Biochemist: The target is an ABM domain-containing protein from Mycobacteriales.

Target sequence: MIAVIAEVRVKDGAESDFVAVVEALSRRVHEHEPGNLMYRLTRSPSETRQYKFIELYADGAALRAHGESPHFRASLDSMEGLLDGAPRIEYLDVVHLGE

Starting binder sequence: SKRREALRLMFVGVLMKFFGMPEEQAEAQAKNVSAEDLENMINHLLGMAGLMSKEAREEEVEKAVEFAKEQGSEEAGEILKEAHEEIEKILFN

The two are predicted to dock like this:
């Protein structure tokens, strides 16, 4: 199980358009990616243009499938021009606590 | 293995050059990660780089290839070029 934190900064005034793109993307992830276990968009309460995706994948193959998916590709086209700079990405191991 | 080390260097290079991650942090991200997971993470990262213009992506691929060569792995540079071409086909067919 692999967790991903993806942080993006949205251009001033592009927040509504960005959220709409992510809403469509998130719906497709739920419909087409059985290996995605969580897909949530969050926003910093103090930096309102800073958003984080909180994601869980069953394994590395599920993560690759997300990156190669048609709906992810479509979201990239729709996000063009909405972001300030490159995303920041962190991969995390999941610690099992329910043994 | 030589393949895992090449994948590790490529993963570190992509994090540093495409995503601006400090070297120490990028190396920590690659530590104790299997070759299979490294490969899948690299492909995911290159998909994320699709948020960049074509010219910027090509420039950053060249920088990551140079980083891999500086670290002594021509194999990592070759893997990066192949992965980039595959992702470009998927993203921009």
């Amino acid at each position: 199980m692999i967790a991903v934190i993806a942080e993006v900064r949205v251009k001033d005034g592009a927040e509504s358009d960005f959220v709409a793109v992510v809403e469509a993307l998130s719906r497709r992830v739920h419909e087409h990616e059985p290996g995605n276990l969580m897909y949530r968009l969050t926003r910093s309460p103090s930096e309102t243009r800073q958003y984080k995706f909180i994601e869980l994948y069953a394994d590395g193959a599920a993560l690759r499938a997300h990156g190669e998916s048609p709906h992810f590709r479509a979201s990239l086209d729709s996000m063009e021009g909405l972001l300030d700079g490159a995303p920041r990405i962190e991969y995390l191991d999941v610690v099992h606590l329910g043994e | 293995s030589k393949r895992r080390e090449a994948l590790r260097l490529m993963f570190v290079g992509v994090l540093m050059k495409f995503f601006g991650m400090p070297e120490e942090q990028a190396e920590a991200q690659a530590k104790n990660v299997s070759a299979e997971d490294l490969e899948n993470m690299i492909n995911h990262l290159l998909g994320m780089a699709g948020l960049m213009s074509k010219e910027a992506r090509e420039e950053e691929v060249e920088k990551a290839v140079e980083f891999a060569k500086e670290q002594g792995s021509e194999e990592a540079g070759e893997i990066l070029k192949e992965a980039h071409e595959e992702i470009e086909k998927i993203l921009f067919n």

Structural biologist: All structures and outcomes here are computed predictions, with no experimental confirmation.

Biochemist: Binder N43, in helix 3, rests against target R64. Does N43D strengthen binding?

Structural biologist: No, predicted binding gets weaker, so the starting sequence remains the working design. The mutant has no reliable placement on the target, which leaves the cause unclear, but putting an acid near an arginine evidently guarantees nothing.

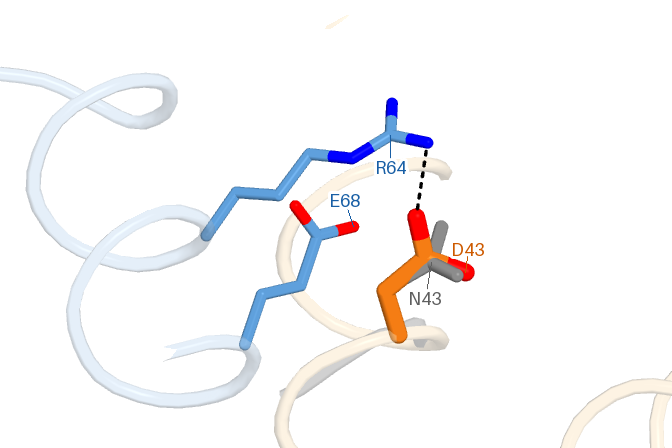
Binder mutation N43D beside target R64 and E68, with the old side chain in gray, the new one in orange and target residues in blue. In every panel, a dashed line is a polar contact in that particular model; the discussion ignores those that don't recur across predictions.

Biochemist: Binder H44, in helix 3, contacts target L63 and Y91 and hydrogen-bonds to that tyrosine. Binder I87, in helix 5, grazes target E68. Would H44I+I87H hurt the binder's grip?

Structural biologist: Yes, it is expected to weaken binding, and the binder's position becomes uncertain. Isoleucine cannot make the histidine's side-chain hydrogen bond, though either mutation could be responsible.

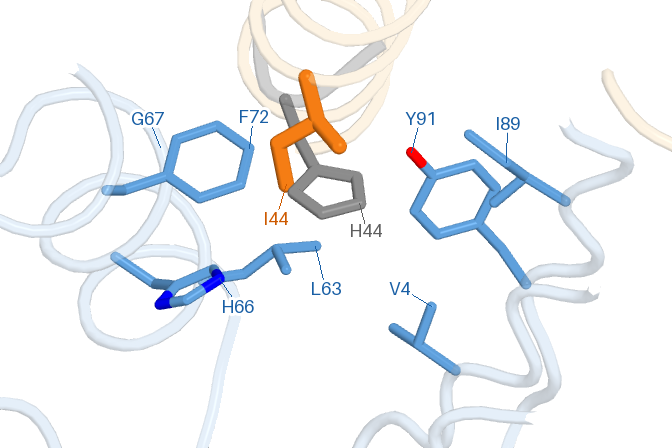
Binder mutation H44I near target L63, F72, I89 and Y91.

Biochemist: Binder N93, in the terminal loop, has no consistent target contact. Is N93W better, worse or the same as the working design?

Structural biologist: Worse, by prediction. No dependable bound arrangement emerges, and the contacts don't explain the loss.

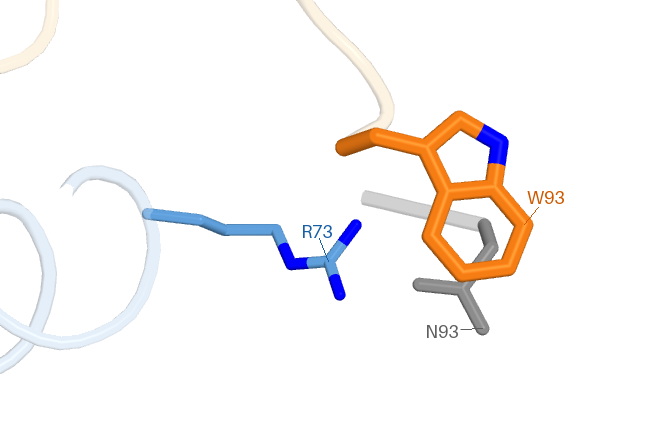
Binder mutation N93W, laid onto the earlier design's pose, near target R73.

Biochemist: Binder F19, in helix 1, lies against target P87 and I89. Is binding better after F19E, or not?

Structural biologist: It is predicted to be worse. The new contacts are uncertain, but a charged carboxylate is probably a poor substitute for an aromatic ring against these nonpolar residues.

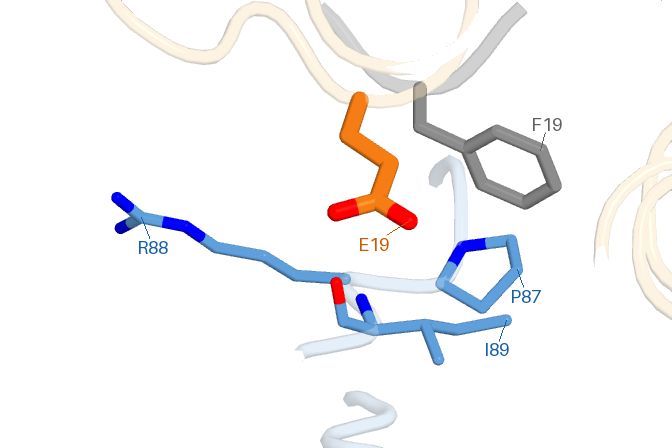
Binder mutation F19E beside target P87, R88 and I89.

Biochemist: Binder E39, in helix 3, just reaches target R64. Is E39R worse at binding than the working design?

Structural biologist: Yes, worse in the prediction, with no trustworthy pose. Repulsion between the new arginine and target R64 is a plausible cause.

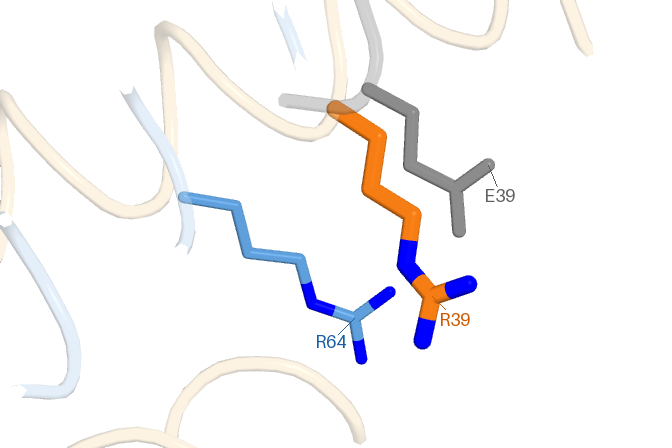
Binder mutation E39R near target R64.

Biochemist: Binder Q25, in helix 2, brushes target R88. What happens to binding with Q25E?

Structural biologist: Predicted binding increases, and Q25E enters the working design. The glutamate forms a salt bridge with R88 on a target strand, and binder L91 gains contact with target E68. Glutamate has much the same shape as glutamine, so the benefit probably comes from its complementary charge.

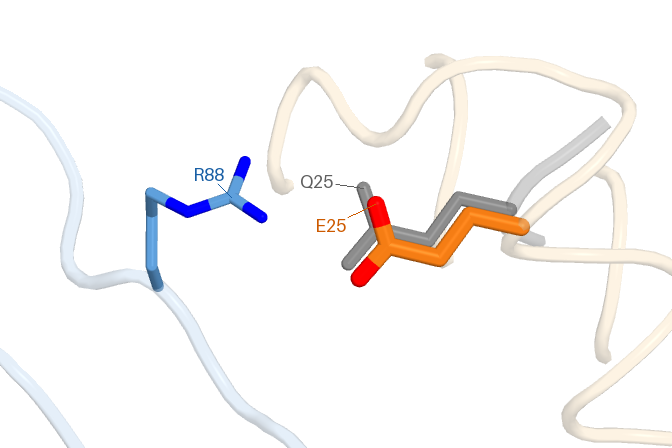
Binder mutation Q25E beside target R88.

Biochemist: Binder N40, in helix 3, sits against G60 and R64 on a target helix. Does N40H strengthen binding?

Structural biologist: No, modelled binding gets weaker. Histidine keeps those neighbors and also reaches target A61, so the contacts alone don't account for the drop. The larger ring may fit awkwardly so close to the helix.

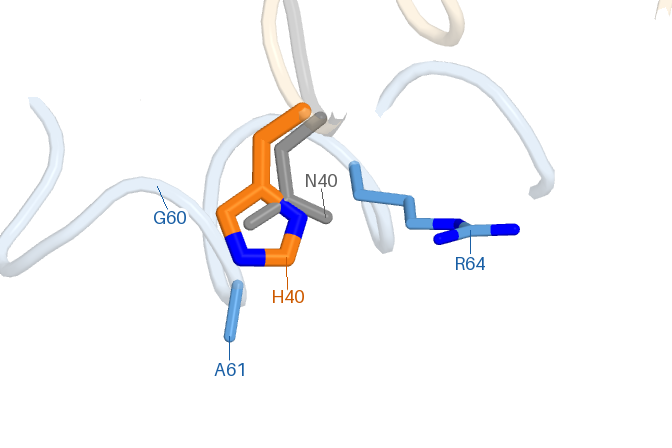
Binder mutation N40H beside target G60, A61 and R64.

Biochemist: Binder H44 meets target L63 and hydrogen-bonds to target Y91, while binder F92, in helix 5, leans on target L76. Would H44Y+F92E hurt the grip?

Structural biologist: Yes, predicted binding weakens greatly, and the binder cannot be placed with confidence. Tyrosine may be too large for the histidine's space, and glutamate may disfavor the leucine surface, but their effects can't be separated.

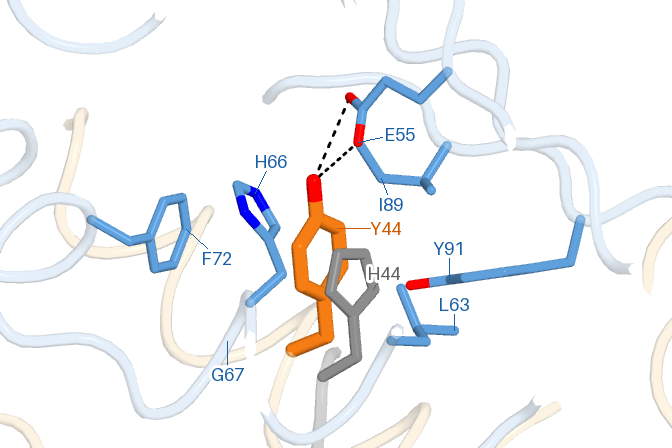
Binder mutation H44Y near target L63, H66, F72 and Y91.

Biochemist: Binder G50, in helix 3, makes only glancing contact with target L76. Is G50M better, worse or the same?

Structural biologist: Worse, as computed. The bound geometry is unresolved, though a long side chain could crowd a spot where glycine lets the helices approach.

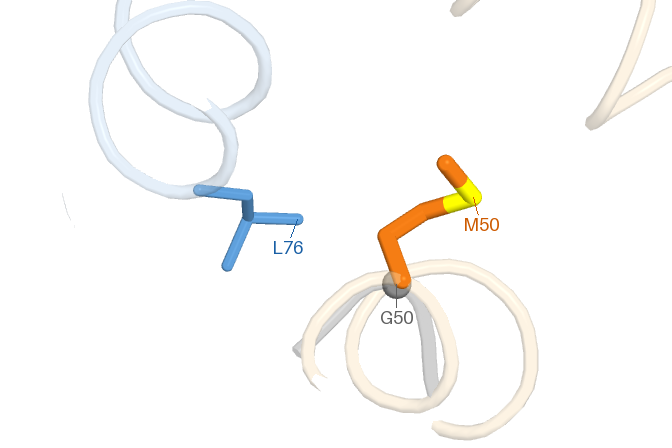
Binder mutation G50M near target L76.

Biochemist: Binder N43 still lies against target R64. Is binding better after N43M, or not?

Structural biologist: Far better in the prediction, so N43M joins the working design. Methionine touches the same arginine, and its flexible, nonpolar chain may lie more snugly along the arginine's hydrocarbon stem. That would also fit the poor result with short, charged aspartate.

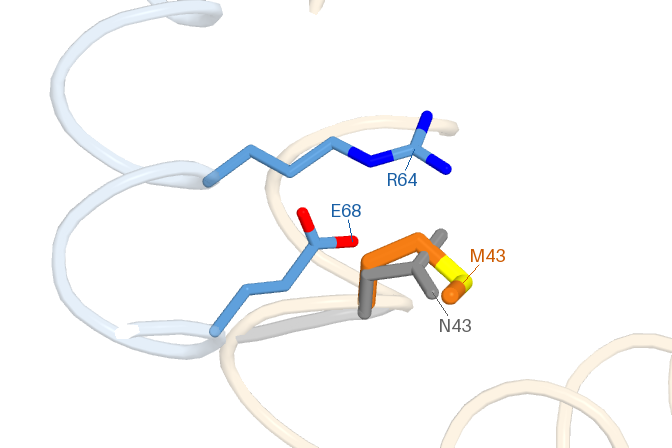
Binder mutation N43M beside target R64 and E68.

Biochemist: Binder M48, in helix 3, contacts target F72. Is M48V worse at binding than the working design?

Structural biologist: No, it is predicted to be better, and it is carried forward. Valine retains contact with target F72. Elsewhere, the backbone of binder L91 gains a hydrogen bond to target R73, while binder F19 loses contact with target I89. The shorter side chain may let the binder settle a little differently.

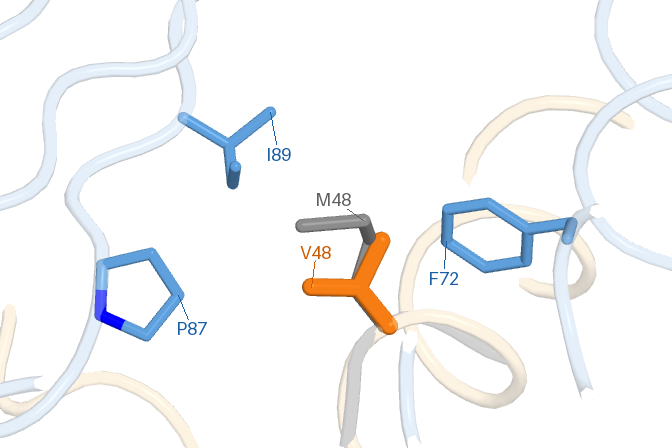
Binder mutation M48V near target F72, P87 and I89.

Biochemist: Binder Q29, in helix 2, touches target E90 and hydrogen-bonds to the backbone of target Y91. Binder H44 bonds to the same tyrosine and contacts target L63. What happens with Q29M+H44Q?

Structural biologist: Predicted binding decreases sharply, leaving no credible pose. Methionine cannot replace the glutamine's hydrogen bond, and glutamine may not reproduce the histidine's geometry. Either change, or both, could undermine the hold on target Y91.

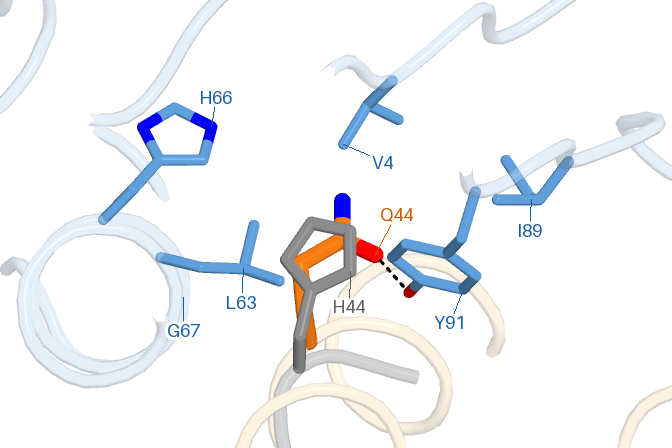
Binder mutation H44Q near target L63, I89 and Y91.

Biochemist: Binder L51, in helix 3, nestles among target L76, M79, L83 and P87. Does L51K strengthen binding?

Structural biologist: No, computed binding gets much weaker. Lysine keeps target L76 and forms a salt bridge with target E80, and binder F19 regains target I89, but the leucine's other contacts disappear. The salt bridge apparently cannot pay for leaving that hydrophobic pocket unfilled.

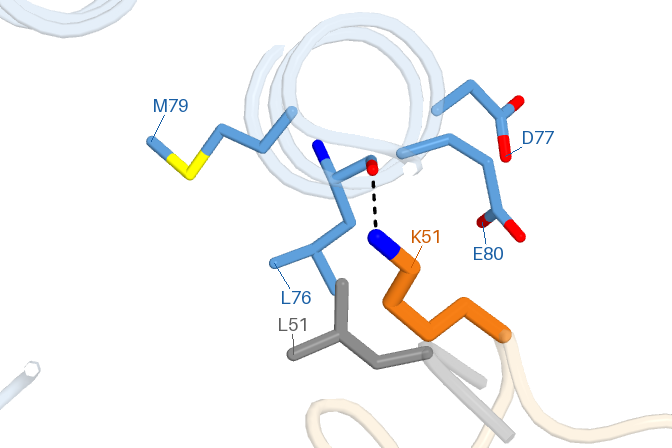
Binder mutation L51K, with the old binder laid onto the new pose, near target L76, M79 and E80.

Biochemist: Binder F19 now rests on target P87. Would F19Y hurt the grip?

Structural biologist: No, binding is expected to hold about steady, and the working design keeps phenylalanine. Tyrosine contacts target P87 and I89. Given the loss with glutamate, the aromatic ring is probably what matters, with the hydroxyl adding little.

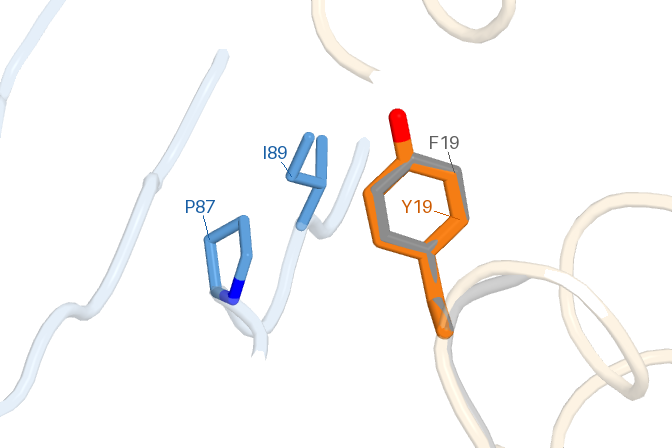
Binder mutation F19Y beside target P87 and I89.

Biochemist: Binder N40 remains against target G60 and R64. Is N40G better, worse or the same?

Structural biologist: Far worse, by prediction. Glycine only skims target G60, L63 and R64. Binder D37 gains contact with target I2 and a hydrogen bond to the backbone of target G60, and binder F19 regains target I89, yet these don't compensate. Glycine may leave a gap and loosen the helix. Since histidine also does worse, asparagine's size seems well matched to the site.

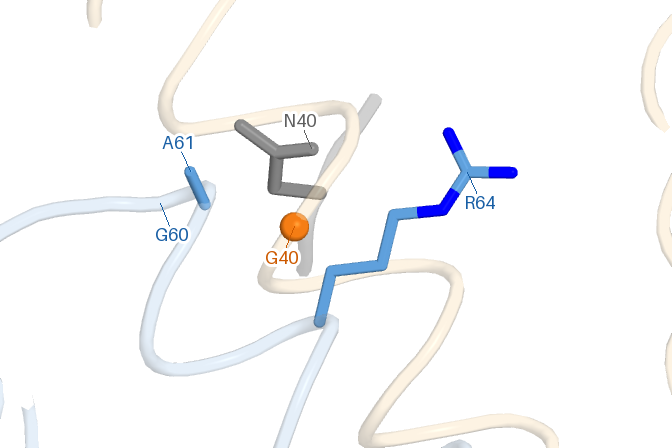
Binder mutation N40G near target G60, A61 and R64.

Biochemist: Binder G47, in helix 3, lightly touches target G67, F72 and L76, while binder G77, in helix 5, has no lasting target contact. Is binding better after G47S+G77A, or not?

Structural biologist: Better, yes, as modelled, and both mutations are kept. Serine hydrogen-bonds to the backbone of target G67 and fits against it and target F72, while binder V48 eases away from that phenylalanine. The alanine still makes no regular target contact. The new hydrogen bond is an appealing explanation, but alanine could also stabilize its helix, so neither gets sole credit.

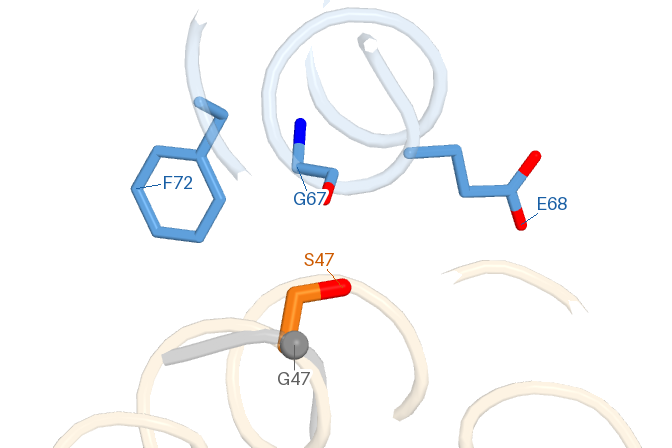
Binder mutation G47S beside target G67, E68 and F72.

Biochemist: Binder M43 lies along target R64, and binder V48 now only grazes target F72, P87 and I89. Is M43I+V48M worse at binding than the working design?

Structural biologist: Yes, far worse in the prediction. Isoleucine touches target R64 and E68, and the restored methionine contacts target F72, which binder S47 loses. Binder E86 also loses a salt bridge with target R64, though it escapes the like charge of target E68. Branched isoleucine may shift the local packing, and methionine may compete with the serine for space. V48M reverses an earlier gain, but its share of this loss is unknown.

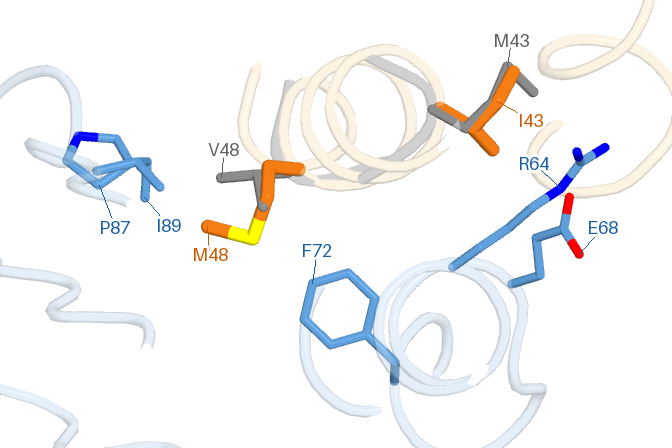
Binder mutations M43I+V48M near target R64, E68, F72, P87 and I89.

Biochemist: Binder L91, in helix 5, contacts target E68 and R73, and its backbone hydrogen-bonds to that arginine. What happens with L91F?

Structural biologist: Predicted binding decreases, so leucine stays. Phenylalanine meets target R73 and L76 but gives up the hydrogen bond and the contact with target E68. Binder I87 loses that glutamate too, and binder V48 replaces binder S47 against target F72. The bulkier ring probably nudges this end of the interface out of place.

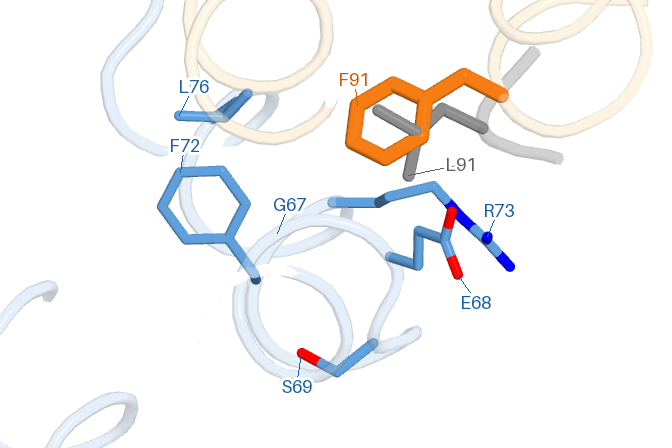
Binder mutation L91F near target E68, F72, R73 and L76.

Biochemist: Which design is best overall?

Structural biologist: The one carrying Q25E+N43M+G47S+M48V+G77A. It is predicted to bind far better than the start, with a confidently modelled interface.

Final binder sequence: SKRREALRLMFVGVLMKFFGMPEEEAEAQAKNVSAEDLENMIMHLLSVAGLMSKEAREEEVEKAVEFAKEQGSEEAAEILKEAHEEIEKILFN

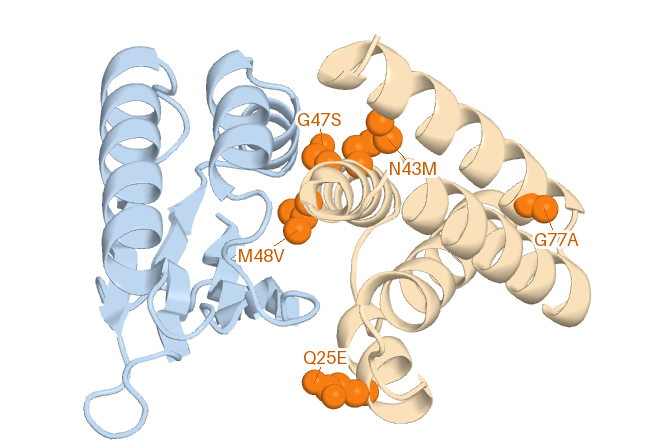
The whole final complex, with the target in pale blue, the binder in pale orange and side chains that differ from the start as orange spheres.

Biochemist: So what does this target want from a binder?

Structural biologist: The predictions favor an interface centered on binder helix 3. Target Y91 is surrounded by the binder's nonpolar F11, M41 and L45, with hydrogen bonds to binder H44, Q29 and the M41 backbone. Every mutant replacing H44 does worse, although each carries another mutation. The pocket of target L76, M79, L83 and P87 favors a hydrophobic residue like binder L51.

Along the target's surface from G60 to F72, size appears decisive. The favored binder residues are asparagine at 40, flexible methionine at 43, compact valine at 48 and glycine at 50. Serine at 47 adds a hydrogen bond to the target backbone, though its predicted benefit appears only together with G77A. At the edges, the predictions favor an acid at binder position 25 facing target R88, an aromatic ring at 19 over target P87, and leucine at 91 beside target E68 and R73.

They disfavor charges at the binder's nonpolar positions 19 and 51, arginine at 39, aspartate at 43, glycine at 40, and the bulkier residues tried at 40, 50, 91 and 93. A new contact or salt bridge looks most promising when it leaves the main hydrophobic packing intact.